# Mutations in a minibinder designed against a DUF503 domain-containing protein

Target, a DUF503 domain-containing protein from Pseudomonadota: MRKTFQLTQEGRHRDRVLEAVKHEIRKYLKRERRRDLPEGVDFLDFDCRCGATKDSAEVVHLSALMASLDAVAKEGATEAYVEILAKPGVRQARPPGTSAKEDHPAQSADAPDHIAPAPEDPAP

Starting binder: PSPEELLEFAKKNGQEPLGEEAYEVLQEDAPEHLKERLMSLLTRYYELREQYESLSEEEEDEMDDTMDEIFAVMNEIDDVIIEARKNQ

Predicted structure:
């Protein structure tokens, strides 16, 4: 996903507009995680960027994406650029002859959307 | 559920501005057809929230669809409130 979301919509509360944006992002992440993994891929990871514009967007960890979006909205920005690119999970280039521990521990940092999918958190 | 129960549901479930604004319109001198439409939308909102909470993780697509409808109903409630206050 590489998308600019409008945070200002006439006749709408900003908090509700923001929650609708978060909902679209959660749907996108769910759809990406449901896709079949390529050969040799154990899990899916994501590179994220977020900012008021594409040019001002900064790298953020997936677990901090929703908080970054909140911050952009609180600055009074009229739009938010969100970039979410799926990539293979971390893979170690293994040396020959010691492949018994090729599996790495899974990263523990997950997207905030795993915490609260409930609709009871639209601002206000 | 009664109209008052629906309004309290919206207010108590973290929808304070939505529930308060809707309740205010129902108490104001607004056109009756707008108050009736507002009540219908609040009833729909209640039903969708109950439906959403009754869904399991196996029903992710239905959860997403229900959430889409919740946002649409919330927007319609906003529109009715705006319309009712223009006619005061």

All structures and outcomes were computed by a prediction model rather than measured, and real binding may differ.

## Trial 1: arginine 49 to leucine, isoleucine 82 to arginine

The starting binder served as the template, the best design so far. Its Arg49, in helix 3, had no stable target contact, while Ile82, in helix 4, lay against target Gly11. Mutating both reduced predicted binding. The variant could not be placed reliably, but Arg82 may have been repelled by nearby target Arg12.

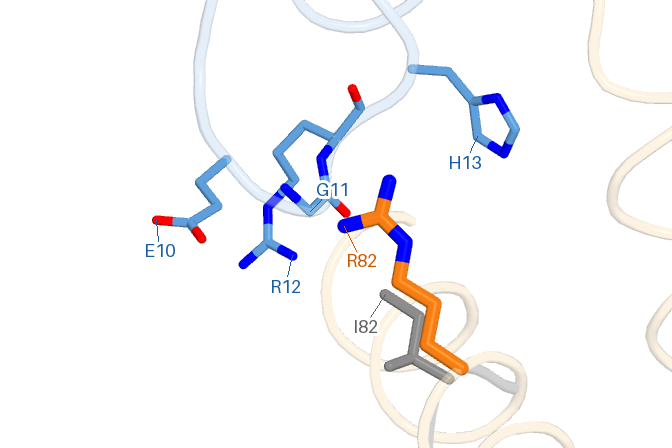
Isoleucine 82 to arginine, overlaid on the template pose, with the old side chain gray, the new one orange and target Glu10 to His13 blue. Each close-up shows one of several predicted models, with close polar atoms joined by dashes; the text counts only contacts that most of the models share.

## Trial 2: tyrosine 52 to phenylalanine, aspartate 61 to serine

Binder Tyr52, in helix 3, made no lasting target contact, and Asp61, in helix 4, formed a salt bridge with target Arg34. The two mutations were computed to be unfavorable, and the pose became uncertain. Serine cannot form a salt bridge, which was one plausible cause.

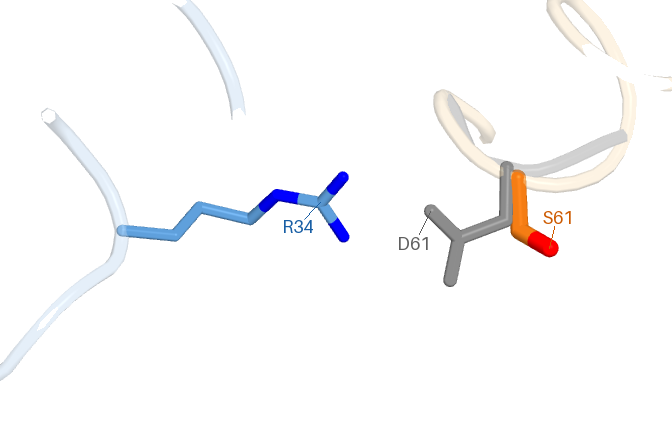
Aspartate 61 to serine, overlaid on the template pose beside target Arg34.

## Trial 3: methionine 67 to phenylalanine, asparagine 75 to glutamine

On binder helix 4, Met67 rested on target His23, while Asn75 touched and hydrogen-bonded to target Arg12. Predicted affinity decreased when both were replaced. No dependable pose emerged; a rigid ring and a longer amide may have fitted this helix face less well.

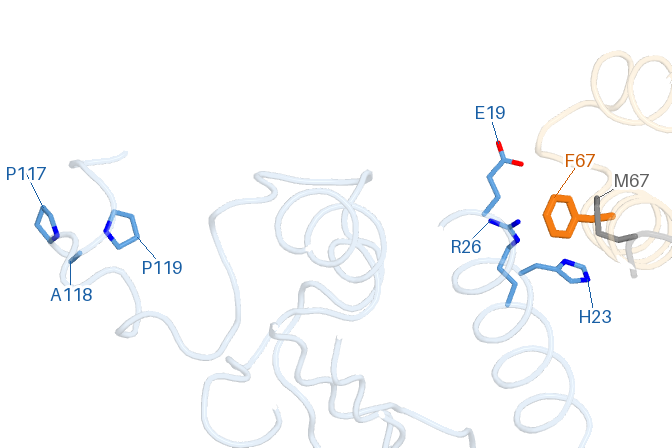
Methionine 67 to phenylalanine, with target Glu19, His23 and Arg26.

## Trial 4: proline 17 to serine, aspartate 78 to glutamate

Pro17 sat in a binder loop without a consistent target partner, and Asp78, in helix 4, paired with target Arg16. The predicted effect was negative, and the binding mode was unresolved. Glutamate kept the charge, so its extra length or a more flexible loop may have been responsible.

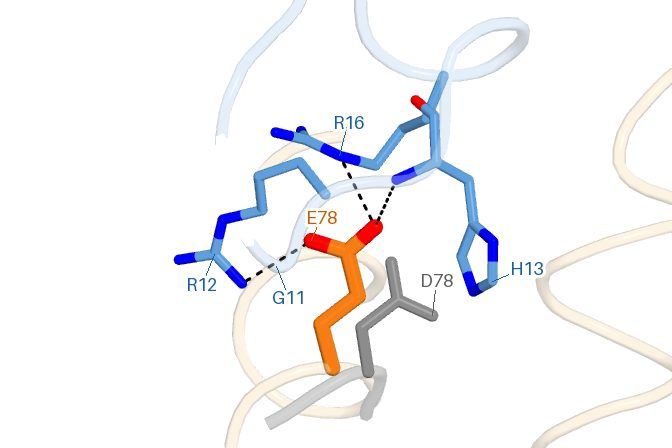
Aspartate 78 to glutamate, with target Gly11, Arg12, His13 and Arg16.

## Trial 5: aspartate 68 to tyrosine, isoleucine 70 to glutamine

In binder helix 4, Asp68 made a hydrogen bond to target His23 and a salt bridge to target Lys27, whereas Ile70 had no regular target contact. These mutations were expected to hurt binding, and left no trustworthy pose. Tyrosine removed a charge suited to Lys27, and glutamine may have weakened the binder's own hydrophobic packing.

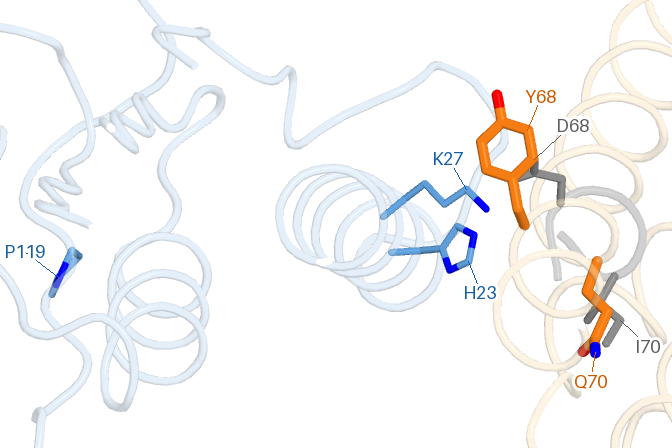
Aspartate 68 to tyrosine and isoleucine 70 to glutamine, with target His23 and Lys27.

## Trial 6: glutamate 60 to glutamine, aspartate 64 to serine

Glu60, on binder helix 4, grazed target Lys30. One turn along, Asp64 formed a salt bridge with that lysine and leaned on target Lys27. Predicted binding was reduced, with no well-defined pose. Removing both negative charges may have weakened attraction to this basic stretch of target helix.

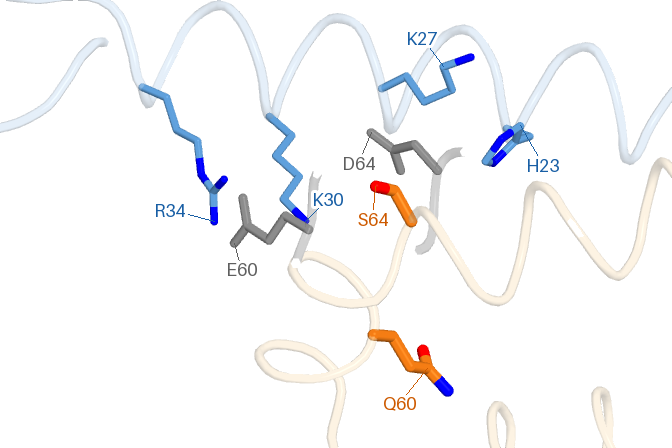
Glutamate 60 to glutamine and aspartate 64 to serine, with target Lys27, Lys30 and Arg34.

## Trial 7: lysine 11 to arginine, aspartate 64 to threonine

Lys11, in binder helix 1, had no persistent target contact; Asp64 engaged target Lys27 and Lys30. Predicted affinity increased, and the variant became the template.

Binder Arg11 still had no stable partner, while Thr64 packed against target Arg26 and Lys30 and hydrogen-bonded to the latter. In a shifted pose, binder Arg49 and Glu60 gained salt bridges with target Glu19 and Arg33, respectively, and binder Met67 reached target Glu19. Binder Asn75 and Asp79 lost target Arg12. Threonine's methyl group may have supplied packing that serine could not, although neither was tested alone.

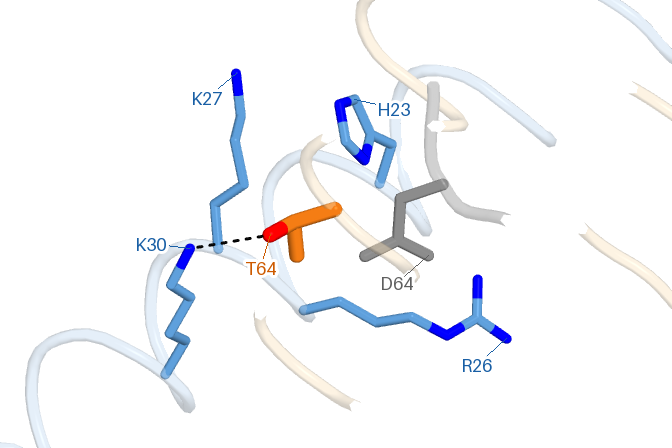
Aspartate 64 to threonine, with target His23, Arg26, Lys27 and Lys30.

## Trial 8: phenylalanine 71 to tyrosine, methionine 74 to tryptophan

On binder helix 4, Phe71 covered target Glu19, Ala20 and His23, and Met74 lay against target Arg16. Enlarging both was computed to be strongly unfavorable. The complex could not be modelled with confidence, perhaps because the added bulk crowded the closely apposed helices. The template was retained.

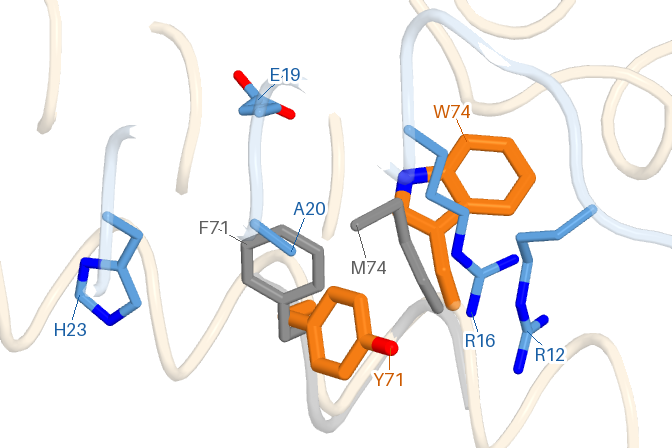
Phenylalanine 71 to tyrosine and methionine 74 to tryptophan, overlaid on the template pose near target Arg16, Glu19, Ala20 and His23.

## Trial 9: leucine 6 to arginine, phenylalanine 9 to leucine

Neither Leu6 nor Phe9, both in binder helix 1, made stable contact with the target. Predicted binding improved, and both mutations were carried forward. The new residues also lacked target partners, so contacts did not explain the gain.

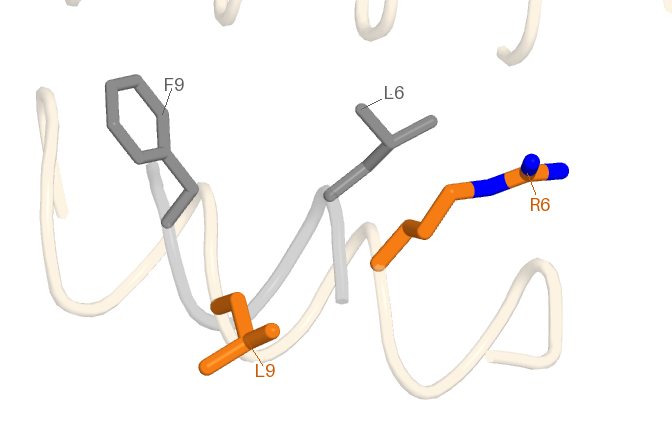
Leucine 6 to arginine and phenylalanine 9 to leucine, with the old binder overlaid on the new pose and no target residue in range.

## Trial 10: glutamine 15 to aspartate, phenylalanine 71 to leucine

Binder loop residue Gln15 had no lasting target contact, while Phe71 sat on target Glu19, Ala20 and His23. Predicted affinity decreased sharply. Without a reliable pose, the loss could not be assigned to either mutation, though a new charge might have disturbed the loop.

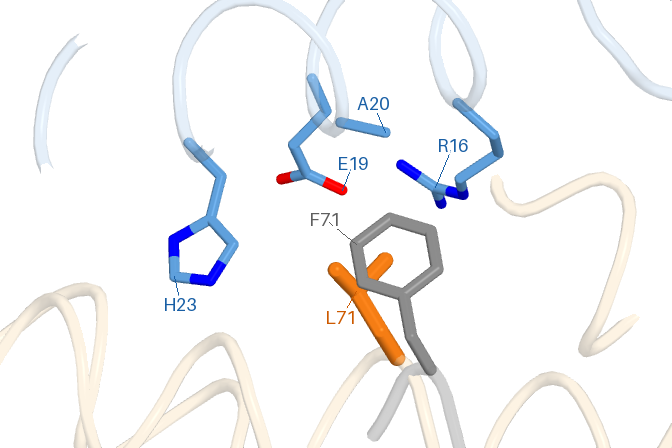
Phenylalanine 71 to leucine, with target Arg16, Glu19, Ala20 and His23.

## Trial 11: proline 17 to tryptophan, arginine 49 to phenylalanine

In this template, binder Pro17 touched target His13, and binder Arg49 formed a salt bridge with target Glu19. The aromatic replacements had a large negative predicted effect and left the pose undetermined. As in trial 4, losing proline may have loosened the loop; a hydrophobic residue at binder position 49 was also a feature of trial 1.

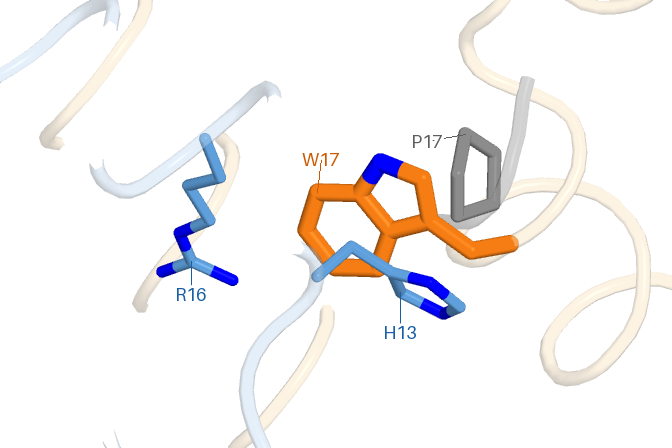
Proline 17 to tryptophan, overlaid on the template pose near target His13 and Arg16.

## Trial 12: phenylalanine 71 to leucine, asparagine 75 to aspartate

Binder Phe71 contacted target Glu19, Ala20 and His23, and binder Asn75 now hydrogen-bonded to target Arg16. The pair was computed to be favorable and entered the template.

Leu71 kept the same partners, while Asp75 packed against target Arg12 and formed salt bridges with both Arg12 and Arg16. The pose moved: binder Pro17 traded target His13 for Asp15, and binder Leu18 gained packing on His13 and a backbone hydrogen bond to Asp15. Binder Asp68 and Asp78 lost salt bridges to target Lys27 and Arg12, respectively. Since Leu71 also appeared in trial 10, an acid placed between the arginines was the likelier source of the gain, although it was not isolated.

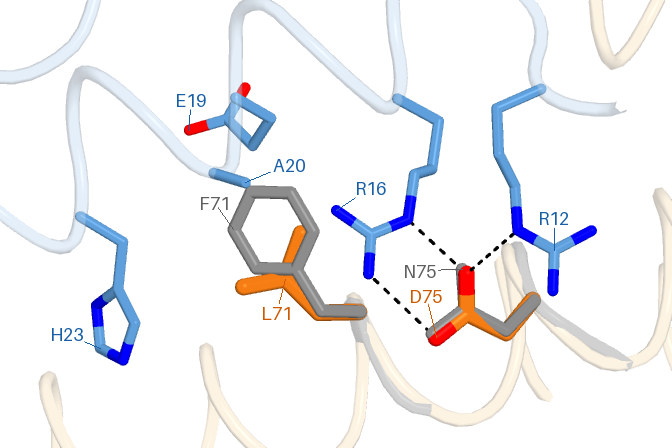
Phenylalanine 71 to leucine and asparagine 75 to aspartate, with the old binder overlaid on the new pose beside target Arg12, Arg16, Glu19, Ala20 and His23.

## Trial 13: glutamate 16 to proline, aspartate 78 to leucine

Glu16, in the binder loop, only brushed target Asp15. Binder Asp78 packed against target Arg12 and hydrogen-bonded to the backbone and side chain of target His13. The mutations were expected to hurt binding severely, and no credible pose was found. Leucine's side chain cannot make those hydrogen bonds, and proline may have distorted the loop.

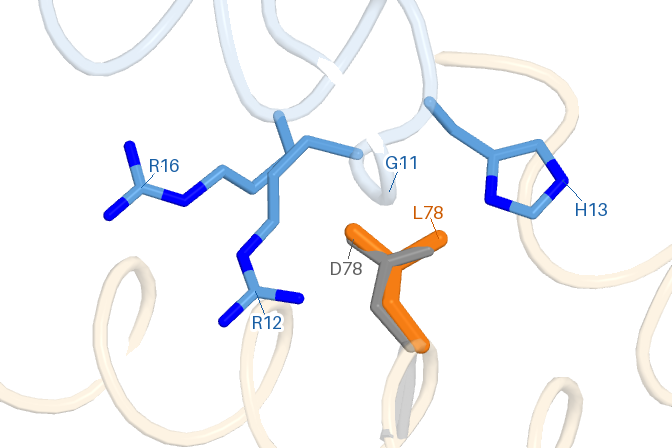
Aspartate 78 to leucine, overlaid on the template pose near target Gly11, Arg12, His13 and Arg16.

## Trial 14: tyrosine 52 to glutamate, aspartate 78 to asparagine

Binder Tyr52 made glancing contact with target Arg26, while binder Asp78 held target Arg12 and His13. Predicted binding was greatly reduced.

Glu52 did form a salt bridge with target Arg26, but Asn78 made only a hydrogen bond to the target Gly11 backbone. The shifted pose brought binder Arg49 near the like charge of Arg26. Binder Leu18 and Glu21 lost their holds on target His13, moving to target Glu19 and the Arg16 backbone, respectively. The new salt bridge apparently could not offset this disruption around the target loop.

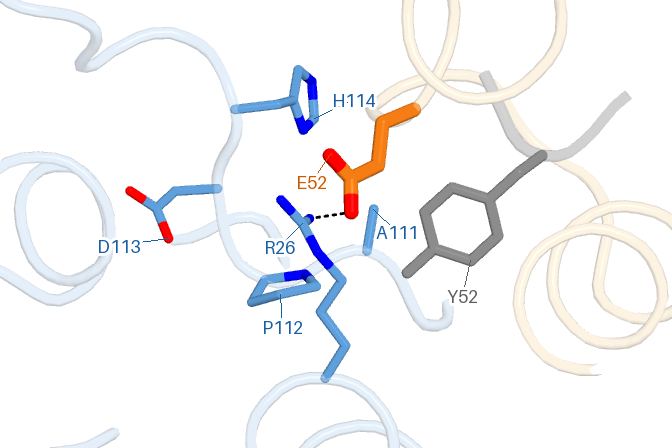
Tyrosine 52 to glutamate, with the old binder overlaid on the new pose near target Arg26 and Ala111 to His114.

## Trial 15: aspartate 79 to glutamate, isoleucine 82 to arginine

Late in binder helix 4, Asp79 formed a salt bridge with target Arg12, and Ile82 rested on target Gly11. Predicted affinity decreased. Glu79 found no stable partner and Arg82 scarcely reached Gly11. As the pose shifted, binder Asp75 and Asp78 stopped packing against Arg12, and binder Glu21 against target His13. The longer side chains seemed to fit this target loop poorly.

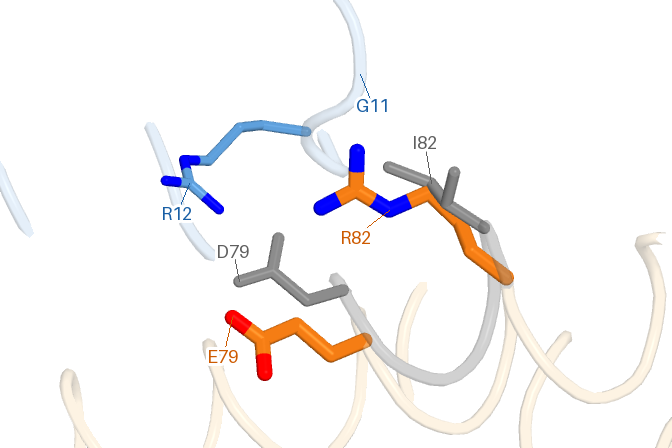
Aspartate 79 to glutamate and isoleucine 82 to arginine, with target Gly11 and Arg12.

## Trial 16: glutamate 16 to lysine, arginine 49 to lysine

Binder Glu16 lay at the edge of target Asp15, and binder Arg49 paired with target Glu19. The predicted effect was positive, and both lysines joined the template.

Lys16 made a backbone hydrogen bond to target His13, while Lys49 had no stable contact, so the former salt bridge was dispensable here. In the adjusted pose, binder Leu18 replaced Pro17 in packing against target Asp15, and binder Asp78 exchanged its hydrogen bond to the His13 side chain for packing. Removing an acid near Asp15 may have relieved repulsion and let the loop settle.

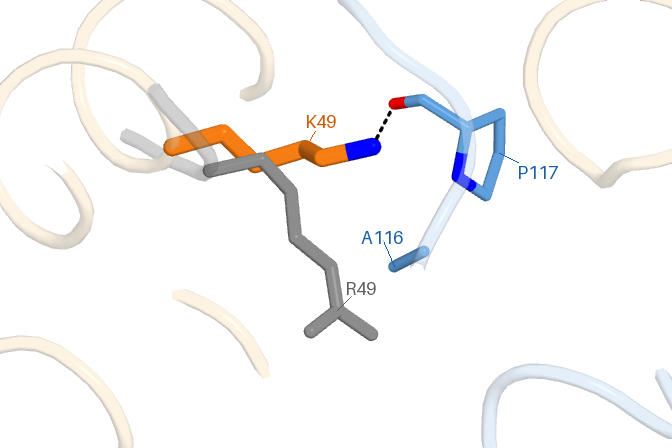
Arginine 49 to lysine, with the old binder overlaid on the new pose near target Ala116 and Pro117.

## Trial 17: tyrosine 52 to aspartate, methionine 74 to tryptophan

Binder Tyr52 now hydrogen-bonded to target Arg26, and binder Met74 packed against target Asp15 and Arg16. This pair was computed to be highly unfavorable. The binder adopted a different pose, in which Asp52 had no stable partner and Trp74 touched target His13 as well as Asp15 and Arg16. Aspartate may have been too short to reach Arg26, and tryptophan too bulky for the previous arrangement.

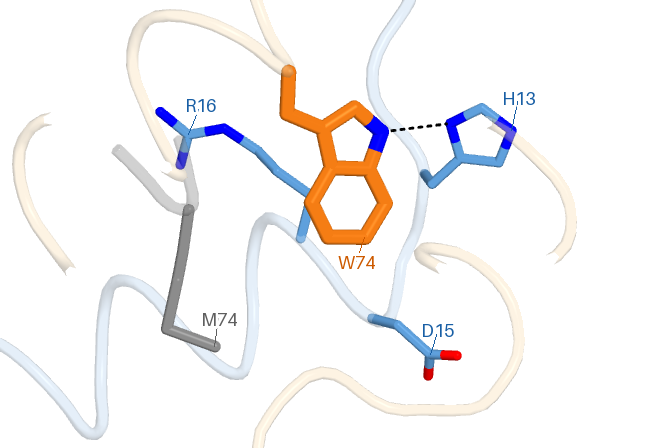
Methionine 74 to tryptophan, with the old binder overlaid on the new pose beside target His13, Asp15 and Arg16.

## Trial 18: methionine 74 to leucine, aspartate 79 to glutamate

Binder Met74 spanned target Asp15 and Arg16, and binder Asp79 paired with target Arg12. Predicted affinity decreased substantially.

Leu74 retained only Arg16, and Glu79 again lacked a stable partner. In the shifted pose, binder Asp78 regained a hydrogen bond to target His13, but binder Lys16, Leu18 and Met67 lost interactions with target His13, Asp15 and Glu19, respectively. Branched leucine probably lacked methionine's reach, while glutamate seemed poorly placed for Arg12.

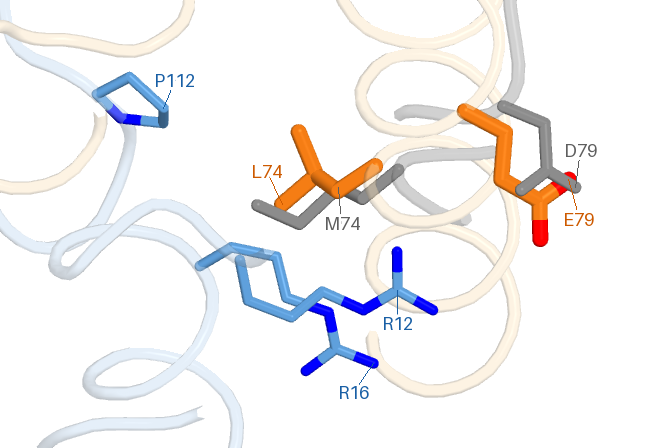
Methionine 74 to leucine and aspartate 79 to glutamate, with the old binder overlaid on the new pose near target Arg12 and Arg16.

## Final design and what the predictions favored

The best design came from trial 16 and also carried the mutations of trials 7, 9 and 12. Its interface was modelled with confidence, and its predicted binding was greatly improved over the starting binder.

Final binder: PSPEERLELARKNGQKPLGEEAYEVLQEDAPEHLKERLMSLLTRYYELKEQYESLSEEEEDEMTDTMDEILAVMDEIDDVIIEARKNQ

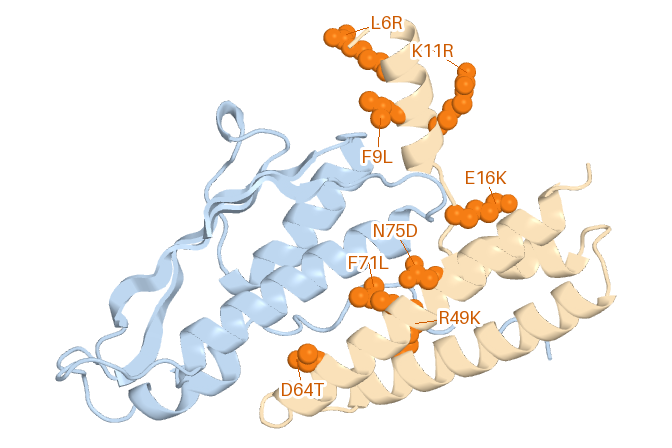
The final complex, with the target pale blue, the binder pale orange and mutated side chains as orange spheres.

The predictions favored a binder helix with acidic ends and a moderately sized, largely nonpolar middle, laid along the target's basic surface. At one end, binder Glu60 and Asp61 met target Lys30 and Arg34, followed by Thr64 against target His23, Lys27 and Lys30, and Asp68 bonded to His23. In the middle, binder Met67, Leu71 and Met74 covered the target helix from Asp15 to His23. At the other end, short acids at binder positions 75, 78 and 79 engaged target Arg12, His13 and Arg16, with Ile82 against target Gly11. Alongside, binder Lys16, Leu18 and Glu21 held target His13 and Asp15, and binder Tyr52 and Tyr46 reached target Arg26 and Pro122, respectively.

Mutations were always paired, so preferences at single positions remained inferences. The predictions argued against larger aromatics at binder positions 67, 71 and 74, leucine at 74, lengthening Asp78 or Asp79, neutralizing Asp61, Asp68 or Asp78, and arginine at 82. They also favored keeping Pro17 and Tyr52, and avoiding hydrophobic residues at position 49.